# Designing a minibinder against TsaE from Verrucomicrobiota

The target is the tRNA threonylcarbamoyladenosine biosynthesis protein TsaE, possibly a single domain of it.

Target sequence: MKLIQQWHAADSAATEQCGEEVARMLQGPMTIALLGEMGAGKTHWVKGFARALGYSGEVTSPTFALVQEYHGGRMPIFHFDLYRLQQAEEVLQLGWDDYCDQAGVMLVEWADLFPQLLPESRFVIKIEQENTGRKISLFQTTESSDPMS

Starting design, an 80-residue minibinder: MRRVASFDDFLDALAELLGADFDDLRRAVSPDDIQERTIFAFPNFDPDDGGRDVYAVARRRYDRDGDVVDVDAEIYVRRR

Every structure and every binding outcome below is computed by structure prediction; none is a measurement.

## 1. p.Asp32Glu/p.Gln35Tyr

Both swaps sit in the loop leading into the binder's second strand. The first lengthens an acidic side chain; the second trades a polar amide for an aromatic ring. The starting design has no reliable predicted pose, so neither old residue can be assigned a contact.

With p.Asp32Glu/p.Gln35Tyr in place, the binder is predicted to underperform the starting design, which remains the working design. The variant has no dependable pose either, so the contacts offer no explanation, and the two swaps cannot be separated.

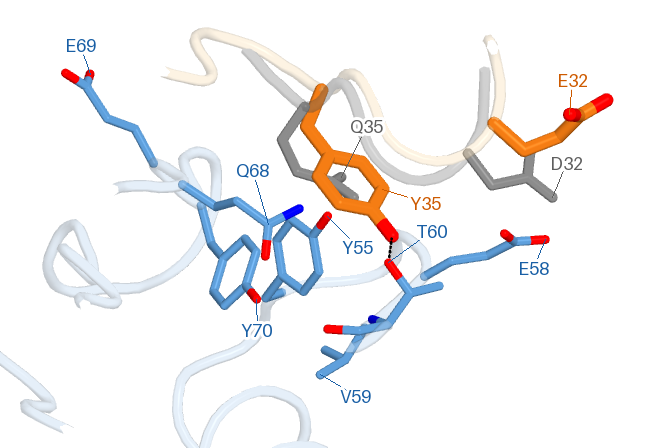
Close-up of p.Gln35Tyr and p.Asp32Glu near the target's Tyr55, Glu58, Gln68 and Tyr70, with old side chains gray, new ones orange and target residues blue. Here and below, any dashes link polar atoms that lie close in one sampled model; the text goes by what most predictions agree on, which may be fewer bonds.

## 2. p.Val57Thr

Val57 lies on the binder's third strand. Again, there is no trustworthy pose from which to read its contacts. The swap keeps a similar size and shape but replaces a methyl group with a hydroxyl.

If p.Val57Thr is made, the binder is predicted to bind the target better, and the swap is carried forward. The pose is now clear enough to read, and Thr57 has no lasting contact with the target. Any benefit is therefore probably indirect, perhaps through the binder's own fold, but the contacts do not show how.

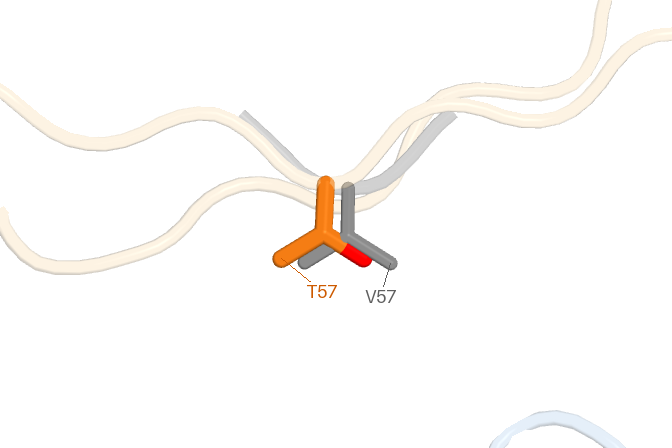
Close-up of p.Val57Thr on the binder's third strand, with no target residue near enough to be drawn.

## 3. p.Phe40Leu

Phe40 is on the binder's second strand, where its ring rests against the target's Phe64 and Ala65. Leucine stays hydrophobic but is smaller and not aromatic.

Entry note: the p.Phe40Leu variant of this binder is predicted to bind the target less tightly than the working design, so Phe40 stays. The predicted pose is no longer reliable, and no contacts can be given for Leu40. A likely reason is that leucine covers less of the greasy surface around the target's Phe64.

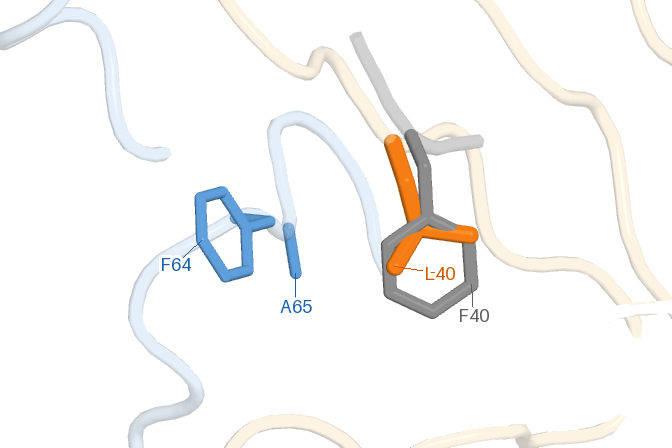
Close-up of p.Phe40Leu beside the target's Phe64 and Ala65.

## 4. p.Glu36Tyr

Glu36 opens the binder's second strand. Its backbone hydrogen-bonds with the backbone of the target's Glu69, and it also packs against the target's His71. The swap replaces a negative charge with a large aromatic ring.

Against the target, the p.Glu36Tyr form is predicted to perform better than the working design, and it takes over that role. Tyr36 keeps both contacts, while the binder's Ala28 loses its packing on the target's Phe64. The gain may come from removing an acid close to the target's own Glu69 and placing an aromatic side chain by His71.

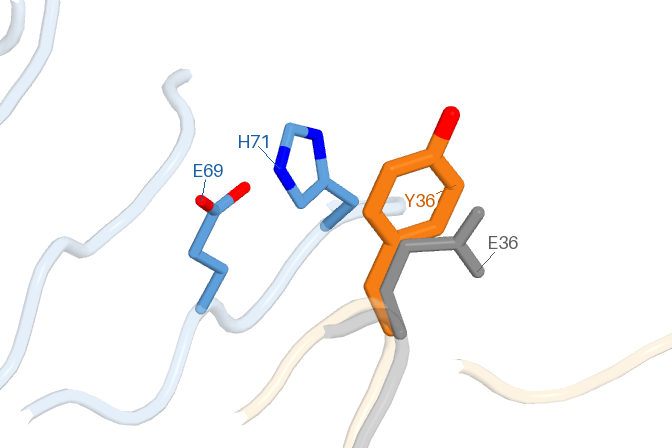
Close-up of p.Glu36Tyr beside the target's Glu69 and His71.

## 5. p.Asp33Asn/p.Arg60Glu

Asp33, in the loop before strand two, hydrogen-bonds through its side chain to the target's Thr60, packs on Pro62, and uses its backbone to hydrogen-bond to Gln68. Arg60, on strand three, makes only marginal contact with the target's Tyr55. One swap removes a negative charge; the other reverses a positive one.

By the model's reckoning, the p.Asp33Asn/p.Arg60Glu variant is a far weaker binder than the working design, which is kept. No reliable pose remains. Asparagine is nearly the same size as aspartate, so the lost charge at position 33 may matter, but the change at Arg60 could also contribute.

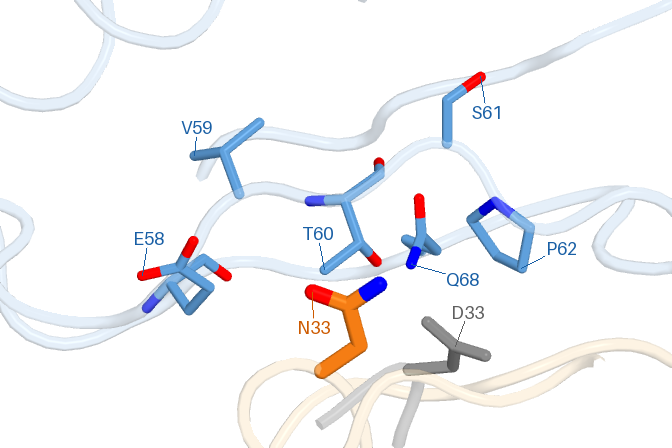
Close-up of p.Asp33Asn, laid onto the earlier design's pose, near the target's Thr60, Pro62 and Gln68.

## 6. p.Asp23Ala/p.Ala41Gln

Asp23, on the binder's second helix, has no lasting contact with the target. Ala41, on strand two, pairs backbone to backbone with the target's Phe64 and packs on Leu66. The swaps remove a charge from the helix and put a longer, polar side chain on the strand.

Re: p.Asp23Ala/p.Ala41Gln on this binder, the prediction is tighter binding to the target, and both swaps are carried forward. The listed contacts are unchanged: Gln41 does what Ala41 did, and Ala23 still touches nothing steadily. The contacts therefore do not explain the gain or show which swap supplies it.

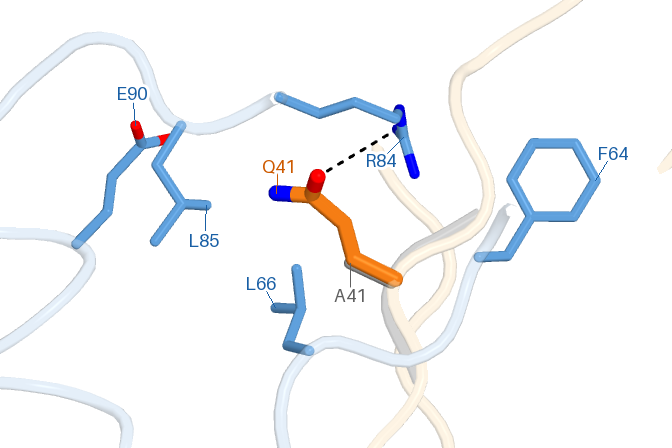
Close-up of p.Ala41Gln near the target's Phe64, Leu66 and Arg84.

## 7. p.Asp70Gly

Asp70 is on the binder's fourth strand and makes no steady contact with the target. Glycine removes its side chain altogether.

With p.Asp70Gly in place, the binder is predicted to perform about as well as the working design, which stays unchanged. Gly70 has no steady target contact either. The simplest inference is that this side chain lies outside the part of the binder that matters for recognition.

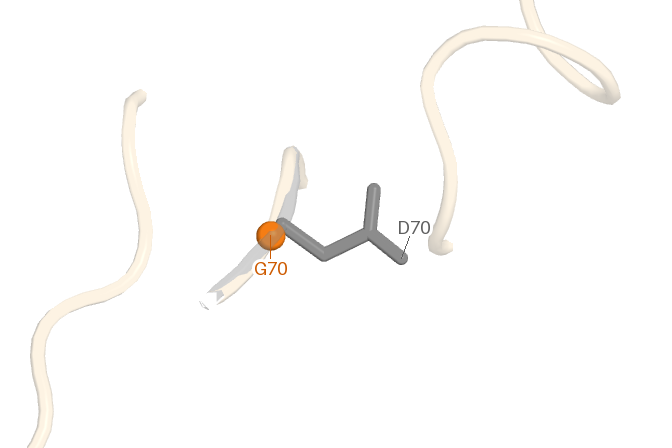
Close-up of p.Asp70Gly on the binder's fourth strand, with no target residue near enough to be drawn.

## 8. p.Phe40Tyr/p.Phe42Ile/p.Arg78Val

Phe40 and Phe42, both on strand two, pack against the target's Phe64, and Phe40 also reaches Ala65. Arg78, on strand four, hydrogen-bonds to the target's Gln93 and packs against it. The swaps add a hydroxyl, remove a ring and remove a charge.

If p.Phe40Tyr/p.Phe42Ile/p.Arg78Val is made, the binder is predicted to bind the target far worse, so none of the three is kept. The pose is no longer dependable. Valine cannot replace arginine's polar contact with Gln93, which may be part of the problem, but three simultaneous swaps leave the blame undivided.

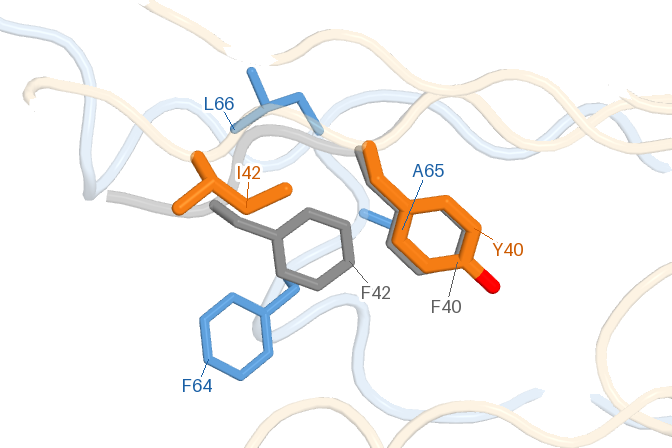
Close-up of p.Phe40Tyr and p.Phe42Ile near the target's Phe64, Ala65 and Leu66.

## 9. p.Ala20Val/p.Phe45Pro/p.Asp49Ser

All three positions are in loops. Phe45 grazes the target's Phe64; Ala20 and Asp49 have no steady target contact. The swaps enlarge one small side chain, replace an exposed aromatic with rigid proline, and remove a charge.

Entry note: the p.Ala20Val/p.Phe45Pro/p.Asp49Ser variant of this binder is predicted to bind the target more tightly than the working design, and all three swaps are carried forward. None of the new residues holds a steady contact. The help may lie in the binder's own loops, but that is a guess, and no single swap can be credited.

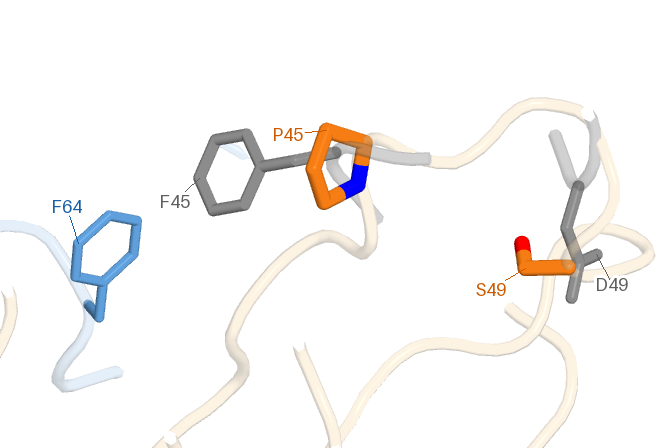
Close-up of p.Phe45Pro and p.Asp49Ser, with the target's Phe64.

## 10. p.Arg52Glu

Arg52, on the binder's third strand, has no steady contact with the target. The swap reverses its charge.

Against the target, the p.Arg52Glu form is predicted to perform on a par with the working design, which is retained. Glu52 makes no steady contact either. That even a charge reversal changes so little suggests the position is too remote to matter much.

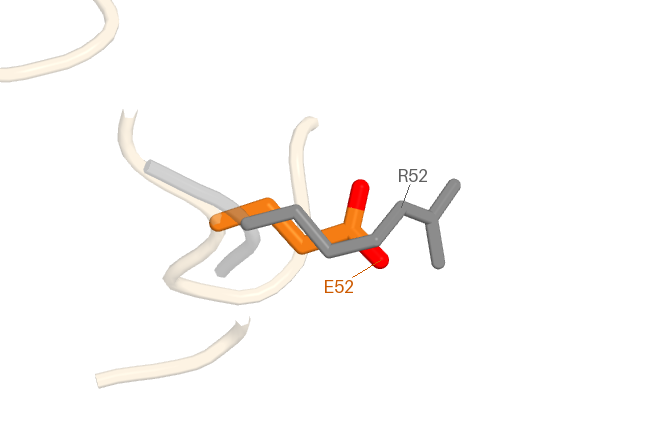
Close-up of p.Arg52Glu on the binder's third strand, with no target residue near enough to be drawn.

## 11. p.Arg37Tyr/p.Ile39Val

Arg37, on strand two, forms a salt bridge with the target's Glu69, packs on it, pairs with its backbone, and hydrogen-bonds to Tyr99. Ile39, two residues along, pairs with the backbones of the target's Leu66 and Val67 and packs on Val67.

By the model's reckoning, the p.Arg37Tyr/p.Ile39Val variant is a weaker binder than the working design, so both old residues stay. Val39 keeps its partner's contacts. Tyr37 keeps the backbone pairing and packing but loses the salt bridge and the bond to Tyr99. Losing that positive charge opposite Glu69 is the likelier cause, though the swaps were not tested apart.

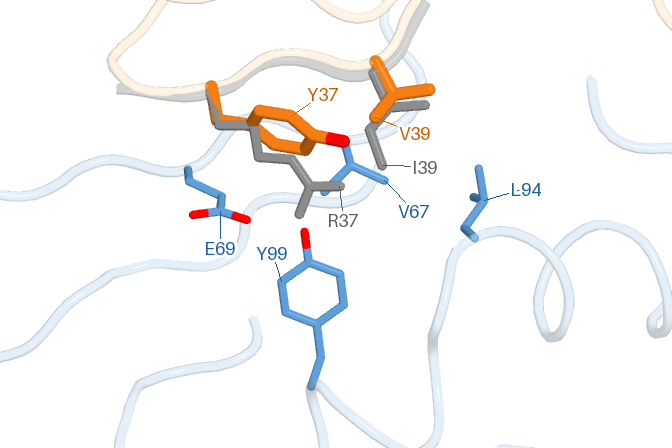
Close-up of p.Ile39Val and p.Arg37Tyr near the target's Val67, Glu69 and Tyr99.

## 12. p.Asp33His/p.Arg80Asn

Asp33 still makes its side-chain hydrogen bond to the target's Thr60, its packing on Pro62 and its backbone bond to Gln68. Arg80, at the binder's C-terminal end, hydrogen-bonds to the backbone of the target's Arg84 and forms a salt bridge with Glu90.

Re: p.Asp33His/p.Arg80Asn on this binder, the prediction is far looser binding to the target, and neither swap is kept. His33 packs on Thr60 and Pro62 but makes neither hydrogen bond, and Asn80 has no steady contact. Lost polar and charged contacts are a plausible cause, shared between the two positions.

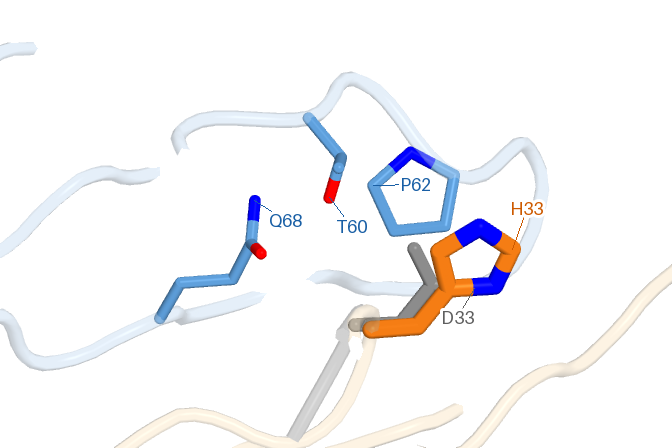
Close-up of p.Asp33His near the target's Thr60, Pro62 and Gln68.

## 13. p.Tyr36Asp/p.Arg80Ser

Tyr36 pairs with the backbone of the target's Glu69 and packs on His71. Arg80 again holds the backbone of Arg84 and the charge of Glu90. The swaps put an acid at position 36 and a small, neutral side chain at 80.

With p.Tyr36Asp/p.Arg80Ser in place, the binder is predicted to fall far short of the working design, which stands. Asp36 keeps the old contacts and adds a side-chain hydrogen bond to His71's backbone; Ser80 has no steady contact. Elsewhere, the binder's Thr38 gains packing on Ala65, while Asp32 loses its packing on Glu58. An acid near Glu69 and a lost salt bridge may both contribute.

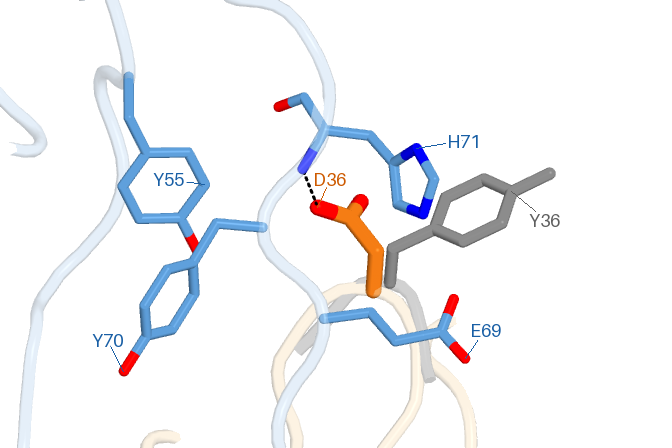
Close-up of p.Tyr36Asp near the target's Glu69, Tyr70 and His71.

## 14. p.Gln35Phe/p.Arg37Lys/p.Phe42Leu

Gln35's side chain hydrogen-bonds to the target's Tyr55 and to the backbone of Glu58, and it packs on Gln68 and Tyr70. Arg37 has its salt bridge with Glu69 and its bond to Tyr99; Phe42 packs on Phe64.

If p.Gln35Phe/p.Arg37Lys/p.Phe42Leu is made, the binder is predicted to bind the target far worse, and the old residues remain. No reliable pose survives. Phenylalanine cannot make glutamine's side-chain hydrogen bonds, a reasonable partial explanation, but the three effects are entangled.

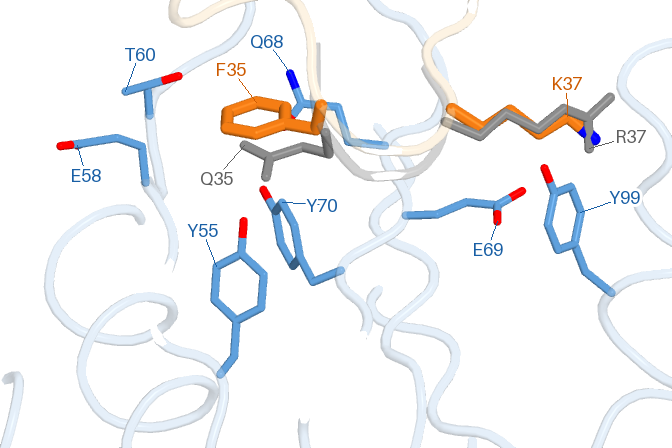
Close-up of p.Gln35Phe and p.Arg37Lys near the target's Tyr55, Glu58, Glu69 and Tyr99.

## 15. p.Ile39Leu/p.Arg60Met/p.Arg80Pro

Ile39 pairs with the target's Leu66 and Val67 and packs on Val67. Arg60 scarcely reaches Tyr55, while Arg80 contacts Arg84's backbone and Glu90.

Entry note: the p.Ile39Leu/p.Arg60Met/p.Arg80Pro variant of this binder is predicted to bind the target far less tightly than the working design, which is kept. Leu39 actually gains packing, on Leu66 and Leu94. Met60 and Pro80 have no steady contact, and Gln35 loses its packing on Gln68. The missing Arg80 salt bridge may outweigh the added greasy contact, but this variant cannot prove it.

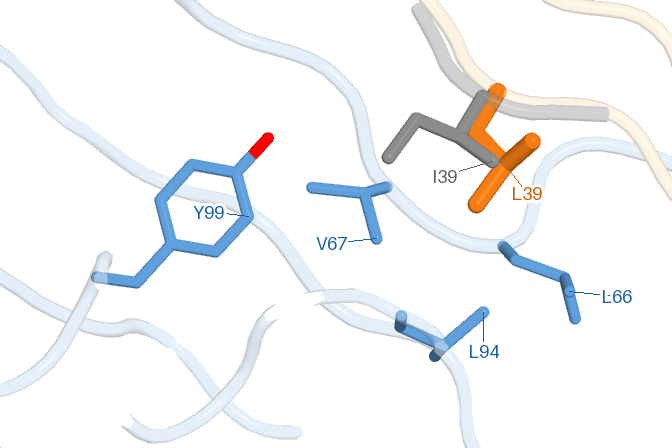
Close-up of p.Ile39Leu near the target's Leu66, Val67 and Leu94.

## 16. p.Phe40Met/p.Ile75Leu

Phe40 packs on the target's Phe64 and Ala65. Ile75, on strand four, has no steady target contact. Both swaps stay hydrophobic, with methionine bringing a long, flexible side chain.

Against the target, the p.Phe40Met/p.Ile75Leu form is predicted to perform better than the working design, and both swaps are carried forward. Met40 keeps Phe64 but gives up Ala65. The binder's Val29 and Asp33 now pack on Phe64 too, while Pro43 no longer does. Methionine's flexibility may let neighbors share Phe64, though Leu75 could also be responsible for the gain.

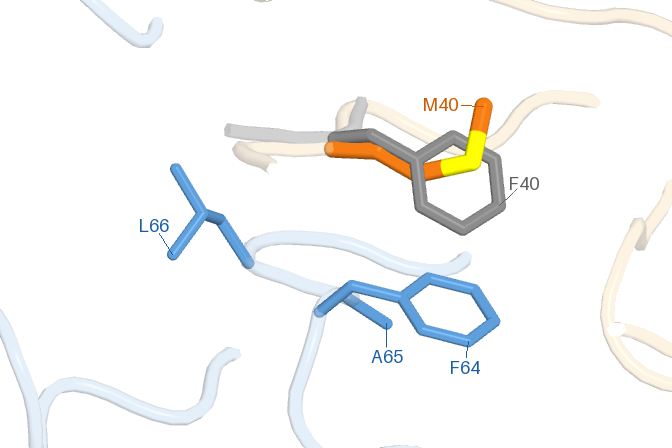
Close-up of p.Phe40Met near the target's Phe64, Ala65 and Leu66.

## 17. p.Gln35Arg

Gln35 still bonds to the target's Tyr55 and to Glu58's backbone, and packs on Gln68 and Tyr70. Arginine is longer and positively charged.

By the model's reckoning, the p.Gln35Arg variant is a far weaker binder than the working design, so glutamine stays. Arg35 keeps the bond to Glu58's backbone and the packing, and adds packing on Glu58, but loses the bond to Tyr55. The neighboring Asp33 also loses its bond to Thr60. Arginine's extra bulk or charge probably disturbs this polar corner.

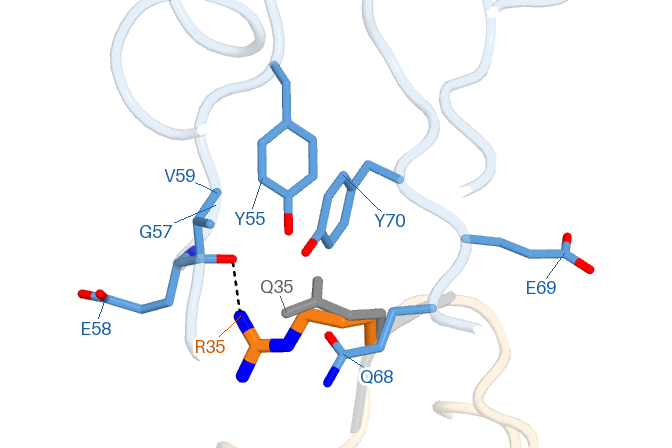
Close-up of p.Gln35Arg near the target's Tyr55, Glu58, Gln68 and Tyr70.

## 18. p.Tyr36Glu

Tyr36 pairs with the backbone of the target's Glu69 and packs on His71. This single swap restores the starting design's acid at that position.

Re: p.Tyr36Glu on this binder, the prediction is far looser binding to the target, and Tyr36 stays. Glu36 retains both listed contacts, so the contact pattern alone does not explain the loss. Repulsion between the new acid and the target's Glu69 is a reasonable inference.

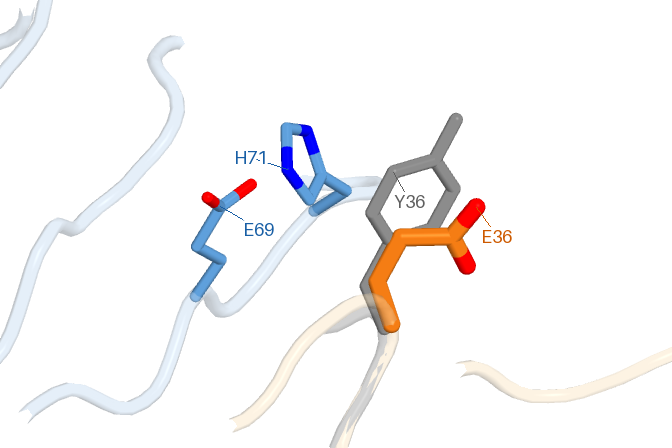
Close-up of p.Tyr36Glu beside the target's Glu69 and His71.

## The design that stands

The overall best is the working design left by p.Phe40Met/p.Ile75Leu, which also carries p.Val57Thr, p.Glu36Tyr, p.Asp23Ala/p.Ala41Gln and p.Ala20Val/p.Phe45Pro/p.Asp49Ser. It is predicted to bind far better than the starting design, with a confident modelled interface.

Final design: MRRVASFDDFLDALAELLGVDFADLRRAVSPDDIQYRTIMQFPNPDPDSGGRDVYATARRRYDRDGDVVDVDAELYVRRR

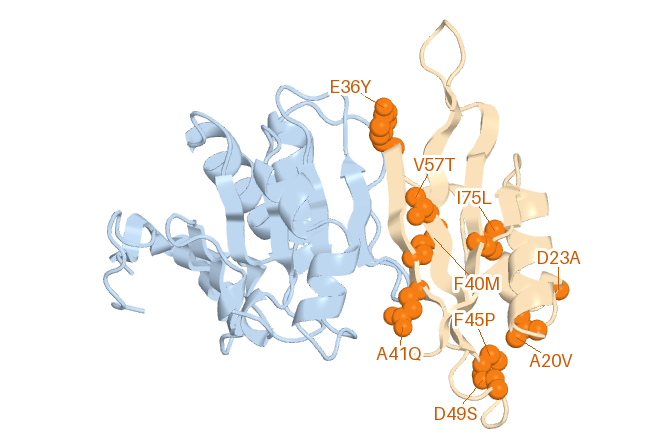
The whole final complex, with the target pale blue, the binder pale orange, and side chains that differ from the start shown as orange spheres.

## What this target wants from a binder

The predictions favor a binder strand, residues 36 to 42, laid along the target's strand from Phe64 to Tyr70. Backbone pairing at 36, 37, 39 and 41 supports it, but side chains still decide much: position 36 favors tyrosine, and returning it to glutamate costs dearly even with the pairing intact.

Position 37 appears to want arginine, facing the target's Glu69 and Tyr99; tyrosine and lysine fare worse there, though only alongside other swaps. Before the strand, Asp33 and Gln35 suit a polar corner around Tyr55, Glu58 and Thr60. Arginine at 35 is unfavorable on its own, while the evidence against replacing Asp33 comes from combined swaps.

Around the target's Phe64, the predictions favor hydrophobic side chains: methionine or phenylalanine at 40, and phenylalanine at 42. Leucine at 40 is worse by itself, in an earlier background; the alternatives at 42 were tried only in company. Ile39 is also best left alone, with the same caution.

At the far end, keeping Arg78 for Gln93 is sensible. Arg80 also merits keeping, since all three variants that replace it do far worse, but each carries other swaps, and its contacts are absent from the final interface.

Avoid acids at 36, and avoid giving up charged or polar partners for mere bulk. Positions 52 and 70 look tolerant, so effort is better spent elsewhere. Still, p.Val57Thr shows that a residue without steady target contact can matter to the prediction.